# An antibody Fv against Marinomonas TonB

The site on the energy transducer TonB from Marinomonas posed a mixed chemical problem: a binder had to cover an aliphatic patch between a strand and a helix while accommodating the charged side chains around it. All structures and binding outcomes here were predictions, with no experimental affinity data behind them.

Target sequence: MAHNKRYPRASRRRNEEGVVSLSFVAHADGSVSDVSITKSSGYKRLDNAVLDMIKRSVPLPVFTKGMVESELRINLPVSFKLSDYR

Starting Fv: VH: EVKLEESGGGLVQPGGSMKLSCATSGFSFNKYLMDWVRQSPEKGLEWVAEINTKKHFHATYYAESVKGRFTISRDDSKRRVYLQMNTLRAEDTGIYYCTGSERDYYALQYWGQGTLVTVSA VL: DVVMTQTPLSLPVSLGNQASISCRSSQSVYSYDGDISLHWYLQKPGQSPKLLIYKASNRFSGVPDRFSGSGSGTDFTLKISRVEAEDLGVYFCSQSMNGMHTFGSGTKLEIK

Modelled complex:
Amino acid sequence: MAHNKRYPRASRRRNEEGVVSLSFVAHADGSVSDVSITKSSGYKRLDNAVLDMIKRSVPLPVFTKGMVESELRINLPVSFKLSDYR
Amino acid sequence: EVKLEESGGGLVQPGGSMKLSCATSGFSFNKYLMDWVRQSPEKGLEWVAEINTKKHFHATYYAESVKGRFTISRDDSKRRVYLQMNTLRAEDTGIYYCTGSERDYYALQYWGQGTLVTVSA
Amino acid sequence: DVVMTQTPLSLPVSLGNQASISCRSSQSVYSYDGDISLHWYLQKPGQSPKLLIYKASNRFSGVPDRFSGSGSGTDFTLKISRVEAEDLGVYFCSQSMNGMHTFGSGTKLEIK
């Protein structure tokens, strides 16, 4: 999932940084539902970049052998820091 | 012609629940973000919640004052937006507007006429 | 939260005269690809708000050219070059930069 994160170029040019907090339900087939941005980064562009990351990441490889759940609620912080990029 | 029509408002006691509905027509609903905004004499215009398009998982956003109590949803086939309001408080009293915007505008382009919600003992 | 401060709160004006309304944000409302996420709405008596100006200076469809918006950073102005009776109501500025919308308290435009 993290390898599908892309820092928007416009955000990098504008020095936009922050953490987007996301909540969603992952299903055994790798689909997602009940997606909510529980805390904005303060920049809609960064918040949307997280939604695009999730879109590129489905179907999710969330379920492992031995798990009995058919669905799982995931709370995910996604960080955008300029020090991590050029 | 663009139309947004809210319904479901009324009088409710504190701690009660209410579900608002918004019927829409005249625009490409599936491409629009949909919001609820409320208006009261005490707080003026106050954004409440937003729901994204299906392409973005109907992802939701809530004002801090309503998190955990309110749920926004949409039915793209019926072109309707809903607001489920639980654990209502006196400060939730106001006129509730259904609004829509295209992503590129980031402005609330279309507004309904509003439905009054009164939370009073 | 980004706080939007409007001045004046009440603006009496004679028909045909210019009106000017100020909006100041507590932080810059600069967002998406350099766009200014500052918008103006008009709420006429007995009606819901309607979008008037988006992205600081763009008139929404059907808005007469006597309305103009300007400004950048934290300071924004709405001007009405020749006020008509149909322009009466409450004007709200709003920002949409940070994933939520916040609104000014409004400026009531009324006839002297």
């Amino acid at each position: 999932m993290a390898h599908n994160k892309r820092y928007p170029r416009a955000s990098r040019r504008r020095n936009e940084e922050g953490v987007v907090s996301l909540s969603f339900v992952a299903h055994a087939d790798g689909s997602v539902s009940d997606v909510s941005i529980t805390k904005s980064s303060g920049y809609k562009r960064l918040d949307n970049a997280v939604l695009d990351m999730i879109k590129r990441s489905v179907p999710l490889p969330v379920f492992t052998k031995g798990m009995v759940e058919s669905e799982l609620r995931i709370n995910l912080p996604v960080s955008f820091k300029l020090s991590d990029y050029r | 012609e663009v139309k947004l029509e809210e319904s479901g408002g009324g009088l409710v006691q504190p701690g009660g629940s209410m579900k608002l509905s918004c019927a829409t027509s005249g625009f490409s609903f599936n491409k629009y973000l949909m919001d609820w905004v409320r208006q009261s004499p005490e707080k003026g215009l106050e954004w409440v919640a937003e729901i994204n398009t299906k392409k973005h998982f109907h992802a939701t956003y809530y004002a801090e004052s309503v998190k955990g109590r309110f749920t926004i949803s949409r039915d793209d086939s019926k072109r309707r937006v809903y607001l489920q309001m639980n654990t209502l408080r006196a400060e939730d009293t106001g006129i509730y507007y259904c609004t829509g915007s295209e992503r590129d505008y980031y402005a609330l382009q279309y507004w309904g006429q509003g439905t009054l919600v009164t939370v009073s003992a | 939260d980004v706080v939007m401060t409007q001045t004046p709160l009440s603006l009496p004006v004679s028909l045909g005269n210019q009106a000017s309304i100020s909006c100041r944000s507590s932080q810059s409302v600069y967002s998406y690809d350099g766009d200014i996420s500052l918008h103006w709405y008009l709420q006429k008596p007995g009606q819901s708000p309607k979008l008037l100006i988006y992205k600081a200076s763009n008139r929404f469809s059907g808005v007469p050219d006597r309305f103009s918006g300007s400004g950048s950073g934290t300071d924004f102005t709405l001007k009405i070059s020749r006020v008509e009776a149909e322009d009466l109501g409450v004007y709200f500025c709003s920002q949409s930069m940070n994933g939520m919308h916040t609104f000014g308290s409004g400026t009531k435009l009324e006839i002297k």

Numbering ran sequentially along each chain, without an antibody scheme. Each candidate was made from the incumbent, the best design so far, and compared with it.

## CDR-H2 and the aliphatic patch

Logged heavy F57D with heavy A59R. Heavy Phe57 had rested on target Val32, Val35, Ile54 and Lys55, and heavy Ala59 on target Val35 and Leu51. Predicted affinity worsened sharply. No reliable pose emerged, plausibly because two charges faced a nonpolar surface.

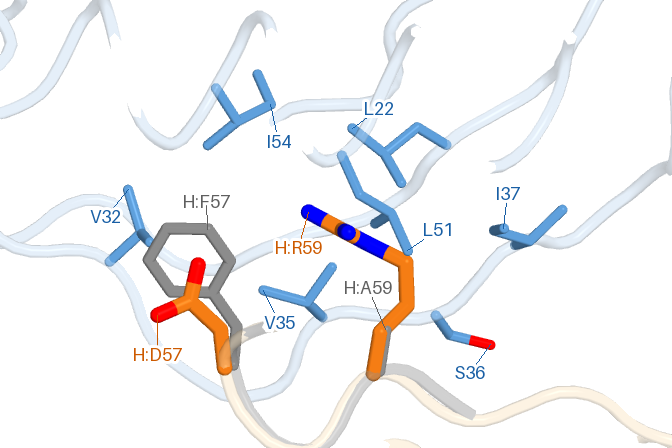
Heavy F57D and A59R near target Val35, Leu51 and Ile54, with old side chains gray, new ones orange and target residues blue. Throughout, dashed lines are the polar contacts of just the one model drawn; the text follows the consensus of the predictions, so the two can differ.

Heavy K55E and F57G replaced a lysine that grazed the target's own Lys55 and the same phenylalanine. The mutant was expected to bind less avidly than the incumbent. Its placement was uncertain; glycine probably left the patch uncovered, though the charge reversal may have contributed.

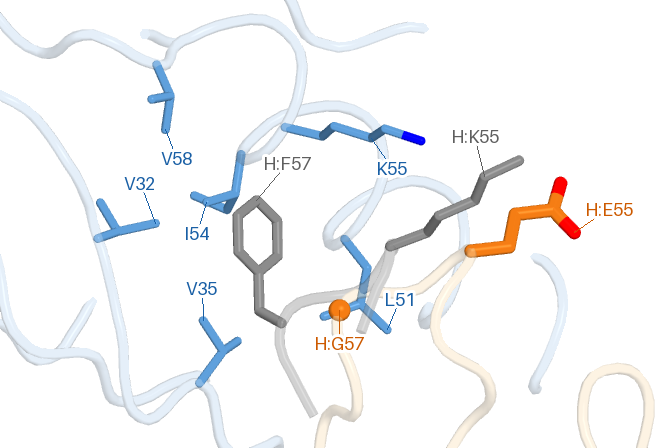
Heavy K55E and F57G near target Val35, Ile54 and Lys55.

## The light-chain loops

Light Tyr32 had lain against target Arg45 and hydrogen-bonded to it through its backbone, while light Gly99 brushed target Ser40, Lys44 and Asp47. Taking on light Y32S and G99P brought a predicted improvement in binding, and this candidate became the incumbent. Light Ser32 only grazed target Arg14, and light Pro99 made no lasting contact. Light Met100 reached target Lys44, but other contacts disappeared, leaving the gain unexplained.

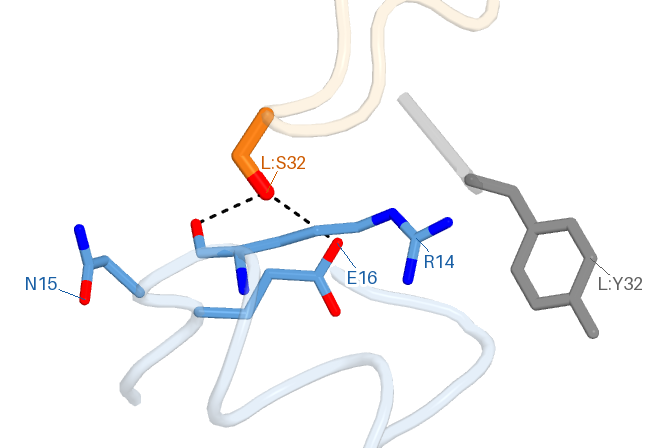
Light Y32S near target Arg14 and Glu16, with the old binder laid onto the new pose.

## The heavy chain along the helix

Logged heavy E50W, at a glutamate that had formed a salt bridge with target Lys44. Predicted affinity fell steeply. The complex could not be modelled with confidence, and a bulky, neutral indole was presumably a poor partner for the lysine.

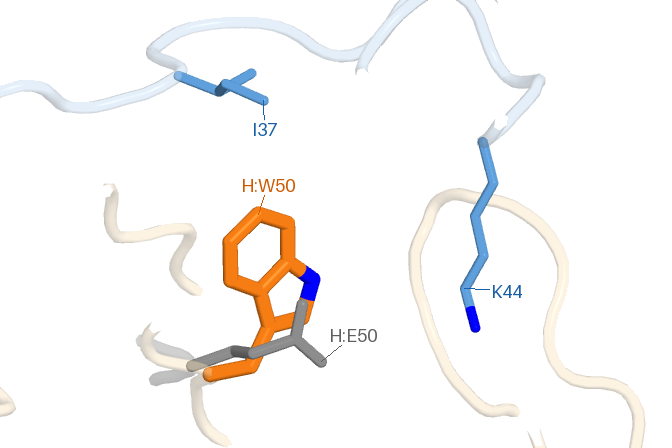
Heavy E50W near target Ile37 and Lys44.

Heavy H56N replaced a histidine that touched target Leu51 and hydrogen-bonded to target Asp52. The mutant was expected to bind about as the incumbent did and was not kept. Asparagine bonded to target Lys55 instead, apparently trading one polar contact for another.

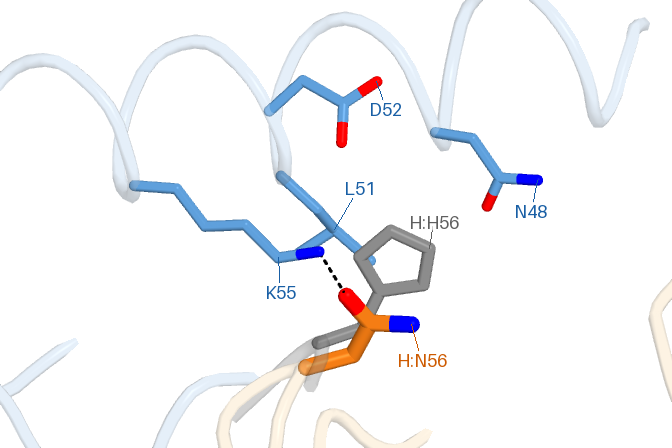
Heavy H56N near target Leu51, Asp52 and Lys55.

With heavy H56L at that same histidine, the predicted result was a loss of binding. Leucine still met target Leu51 but offered no hydrogen bond, and the heavy Glu50 salt bridge vanished. Together with asparagine, this suggested that the position suited a polar side chain.

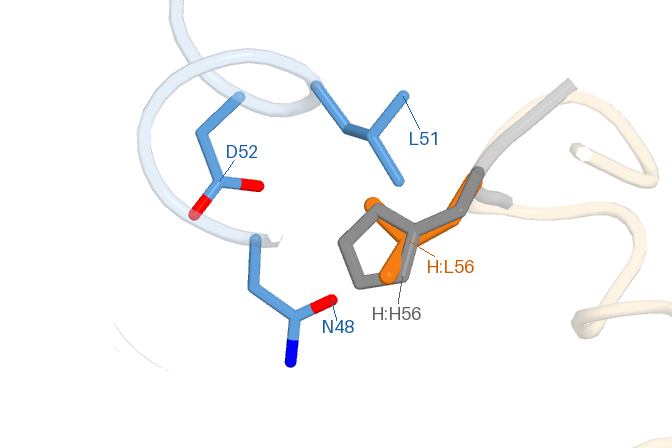
Heavy H56L near target Leu51 and Asp52.

Logged heavy N52R with heavy F57Y. Heavy Asn52 had skimmed target Asn48 and Leu51, while heavy Phe57 covered the patch. Modelled affinity worsened greatly. No dependable pose was found; either a long cation beside the helix or a hydroxyl on the patch could have been responsible.

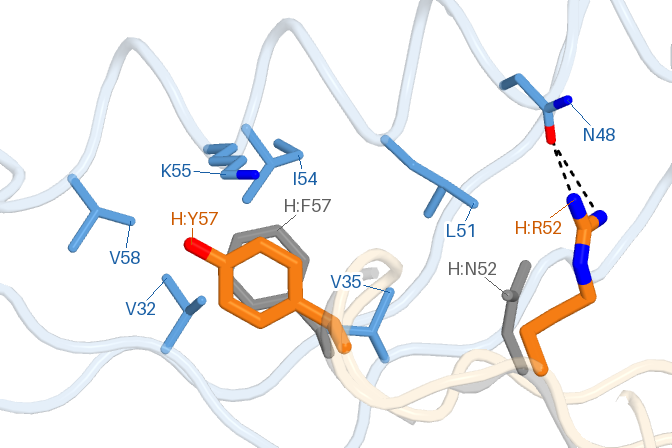
Heavy N52R and F57Y near target Val35, Asn48 and Leu51.

Heavy F57L and R103E changed the patch-covering ring and a CDR-H3 arginine with no steady target contact. The mutant was expected to bind more avidly, and both mutations were carried forward. Heavy Leu57 retained target Val35, Ile54 and Lys55. Heavy Glu103 and Asn52 hydrogen-bonded to target Asn48, and the heavy Lys55 backbone to target Lys55. Leucine may have let the loop settle closer, and glutamate may have suited the basic surroundings, but their contributions were not separated.

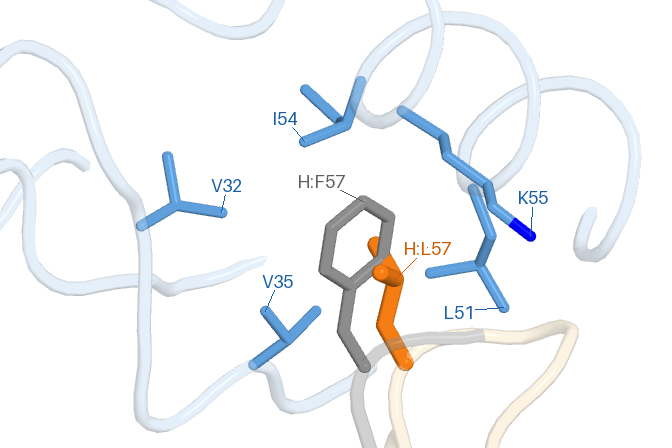
Heavy F57L near target Val35, Ile54 and Lys55.

## The patch and the rim

Heavy His58 had barely reached target Val35, and light Ser31 target Glu16. Changing them through heavy H58V and light S31F gave a predicted loss of binding. The valine remained marginal and the phenylalanine found no partner. Heavy Leu57 packed more widely, but the new hydrogen bonds from heavy Asn52 and Lys55 were lost, so a shifted loop was a possible cause.

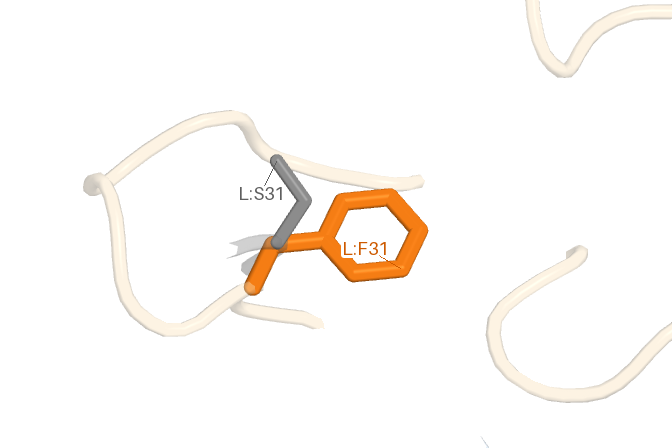
Light S31F, with no target residue close enough to be drawn.

Logged heavy L57F with light M100W, replacing the leucine on the patch and the methionine against target Lys44. Predicted affinity worsened. Phenylalanine regained target Val32, tryptophan lay on target Ser40 instead of Lys44, and the heavy Lys55 backbone bond disappeared. Either larger side chain may have disturbed the fit.

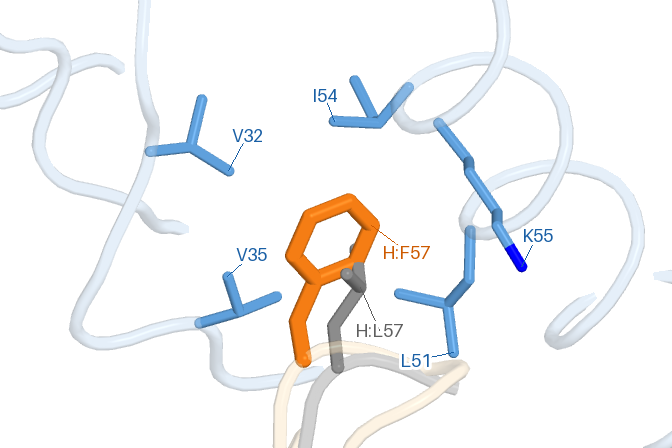
Heavy L57F near target Val32, Val35 and Ile54.

Heavy L57Y and E103D altered that leucine and the glutamate bonded to target Asn48. The mutant was expected to bind far less avidly. Tyrosine touched the same residues as leucine, while the shorter aspartate barely reached target Asn48. The lost bond or a poorly accommodated hydroxyl could have explained the drop.

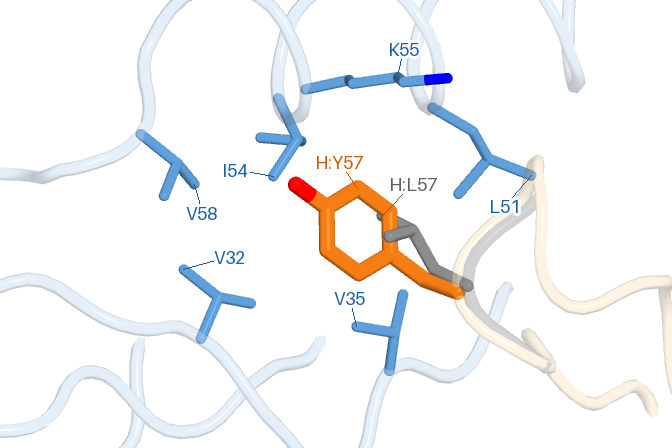
Heavy L57Y near target Val35, Ile54 and Lys55.

Heavy L57I and light I36T changed the leucine on the patch and an isoleucine without stable target contact. The predicted result was essentially no change in binding, so the incumbent stayed. Heavy Ile57 kept leucine's partners and added target Leu51, while light Thr36 made no steady contact. Either aliphatic isomer seemed to fit the patch.

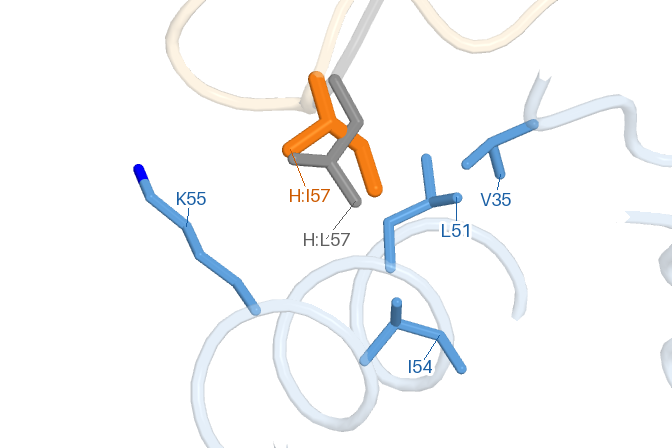
Heavy L57I near target Val35, Leu51 and Ile54.

## Around target Lys44 and Asn48

Logged heavy E50V with light S32I. Heavy Glu50 had paired with target Lys44, and light Ser32 by then rested on target Arg14. Computed affinity worsened. Valine lost contact, isoleucine lay against target Arg45, and hydrogen bonds from heavy Tyr61 to target Asp47 and heavy Asn52 to target Asn48 disappeared. The combined polar losses probably outweighed the contacts gained, including a light Ser96 backbone bond to target Lys44.

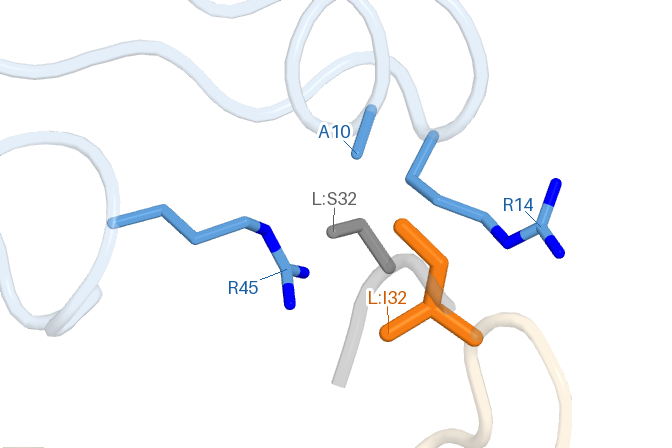
Light S32I near target Arg14 and Arg45, with the old binder laid onto the new pose.

Heavy N52S and Y106F replaced an asparagine bonded to target Asn48 and a tyrosine lying on target Lys44. The mutant was expected to bind much as the incumbent did and was set aside. Neither new residue held a contact, suggesting that those interactions were dispensable.

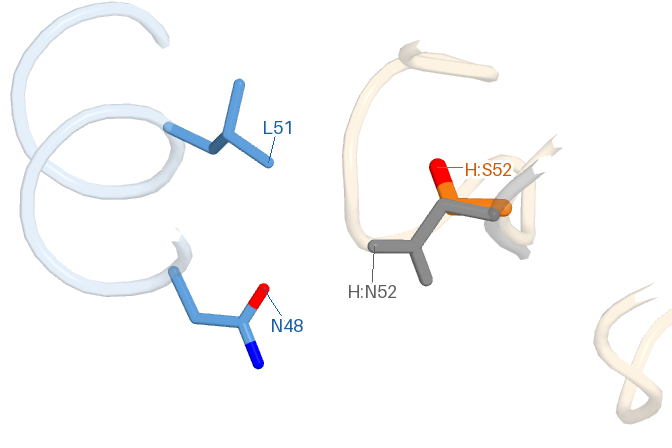
Heavy N52S near target Asn48 and Leu51.

Light Asn98 had touched only target Gly42. Taking on light N98H produced a large predicted improvement in binding and a new incumbent. Histidine lay along target Gly42, Tyr43 and Lys44 and hydrogen-bonded to target Asp47, while heavy Leu57 added target Leu51. The imidazole's flat face and polar edge apparently more than compensated for losing the heavy Glu50 salt bridge and the heavy Asn52 bond.

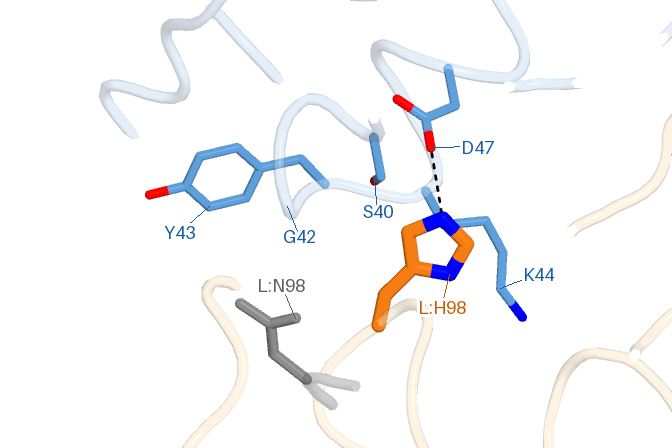
Light N98H near target Gly42, Tyr43, Lys44 and Asp47, with the old binder laid onto the new pose.

## The whole interface

The best design carried heavy F57L and R103E with light Y32S, N98H and G99P. It had a confidently modelled interface and was predicted to bind far better than the start.

Final Fv: VH: EVKLEESGGGLVQPGGSMKLSCATSGFSFNKYLMDWVRQSPEKGLEWVAEINTKKHLHATYYAESVKGRFTISRDDSKRRVYLQMNTLRAEDTGIYYCTGSEEDYYALQYWGQGTLVTVSA VL: DVVMTQTPLSLPVSLGNQASISCRSSQSVYSSDGDISLHWYLQKPGQSPKLLIYKASNRFSGVPDRFSGSGSGTDFTLKISRVEAEDLGVYFCSQSMHPMHTFGSGTKLEIK

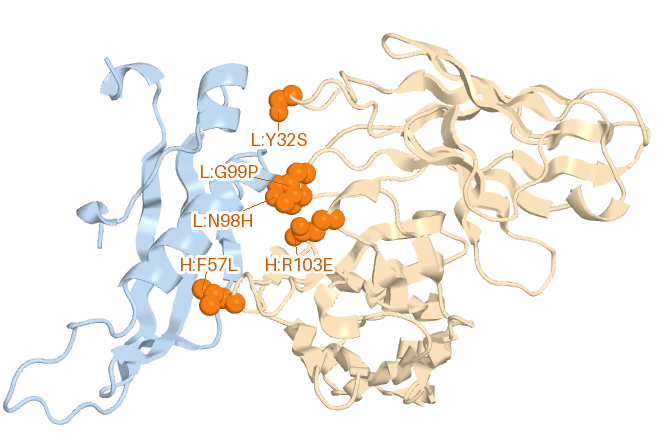
The final complex, with the target pale blue, the binder pale orange and side chains differing from the start as orange spheres.

The predictions favored an aliphatic side chain at heavy 57 over target Val35, Leu51, Ile54 and Lys55, a polar one at heavy 56, and above all histidine at light 98 beside target Asp47. Heavy Thr60 paired its backbone with target Val35 and Ile37, supported by hydrogen bonds from heavy Tyr61 to target Asp47 and heavy Lys67 to the target Thr38 backbone; none of these was varied. At the rim, light Ser32 bonded to target Glu16 and Arg45, and light Asp33 formed salt bridges with target Arg14 and Arg45.

The predictions disfavored leucine at heavy 56 and nonpolar replacements for heavy Glu50, even though its salt bridge was absent at the end. Charge, glycine and tyrosine on the aliphatic patch also looked best avoided, although each was tried only alongside another mutation.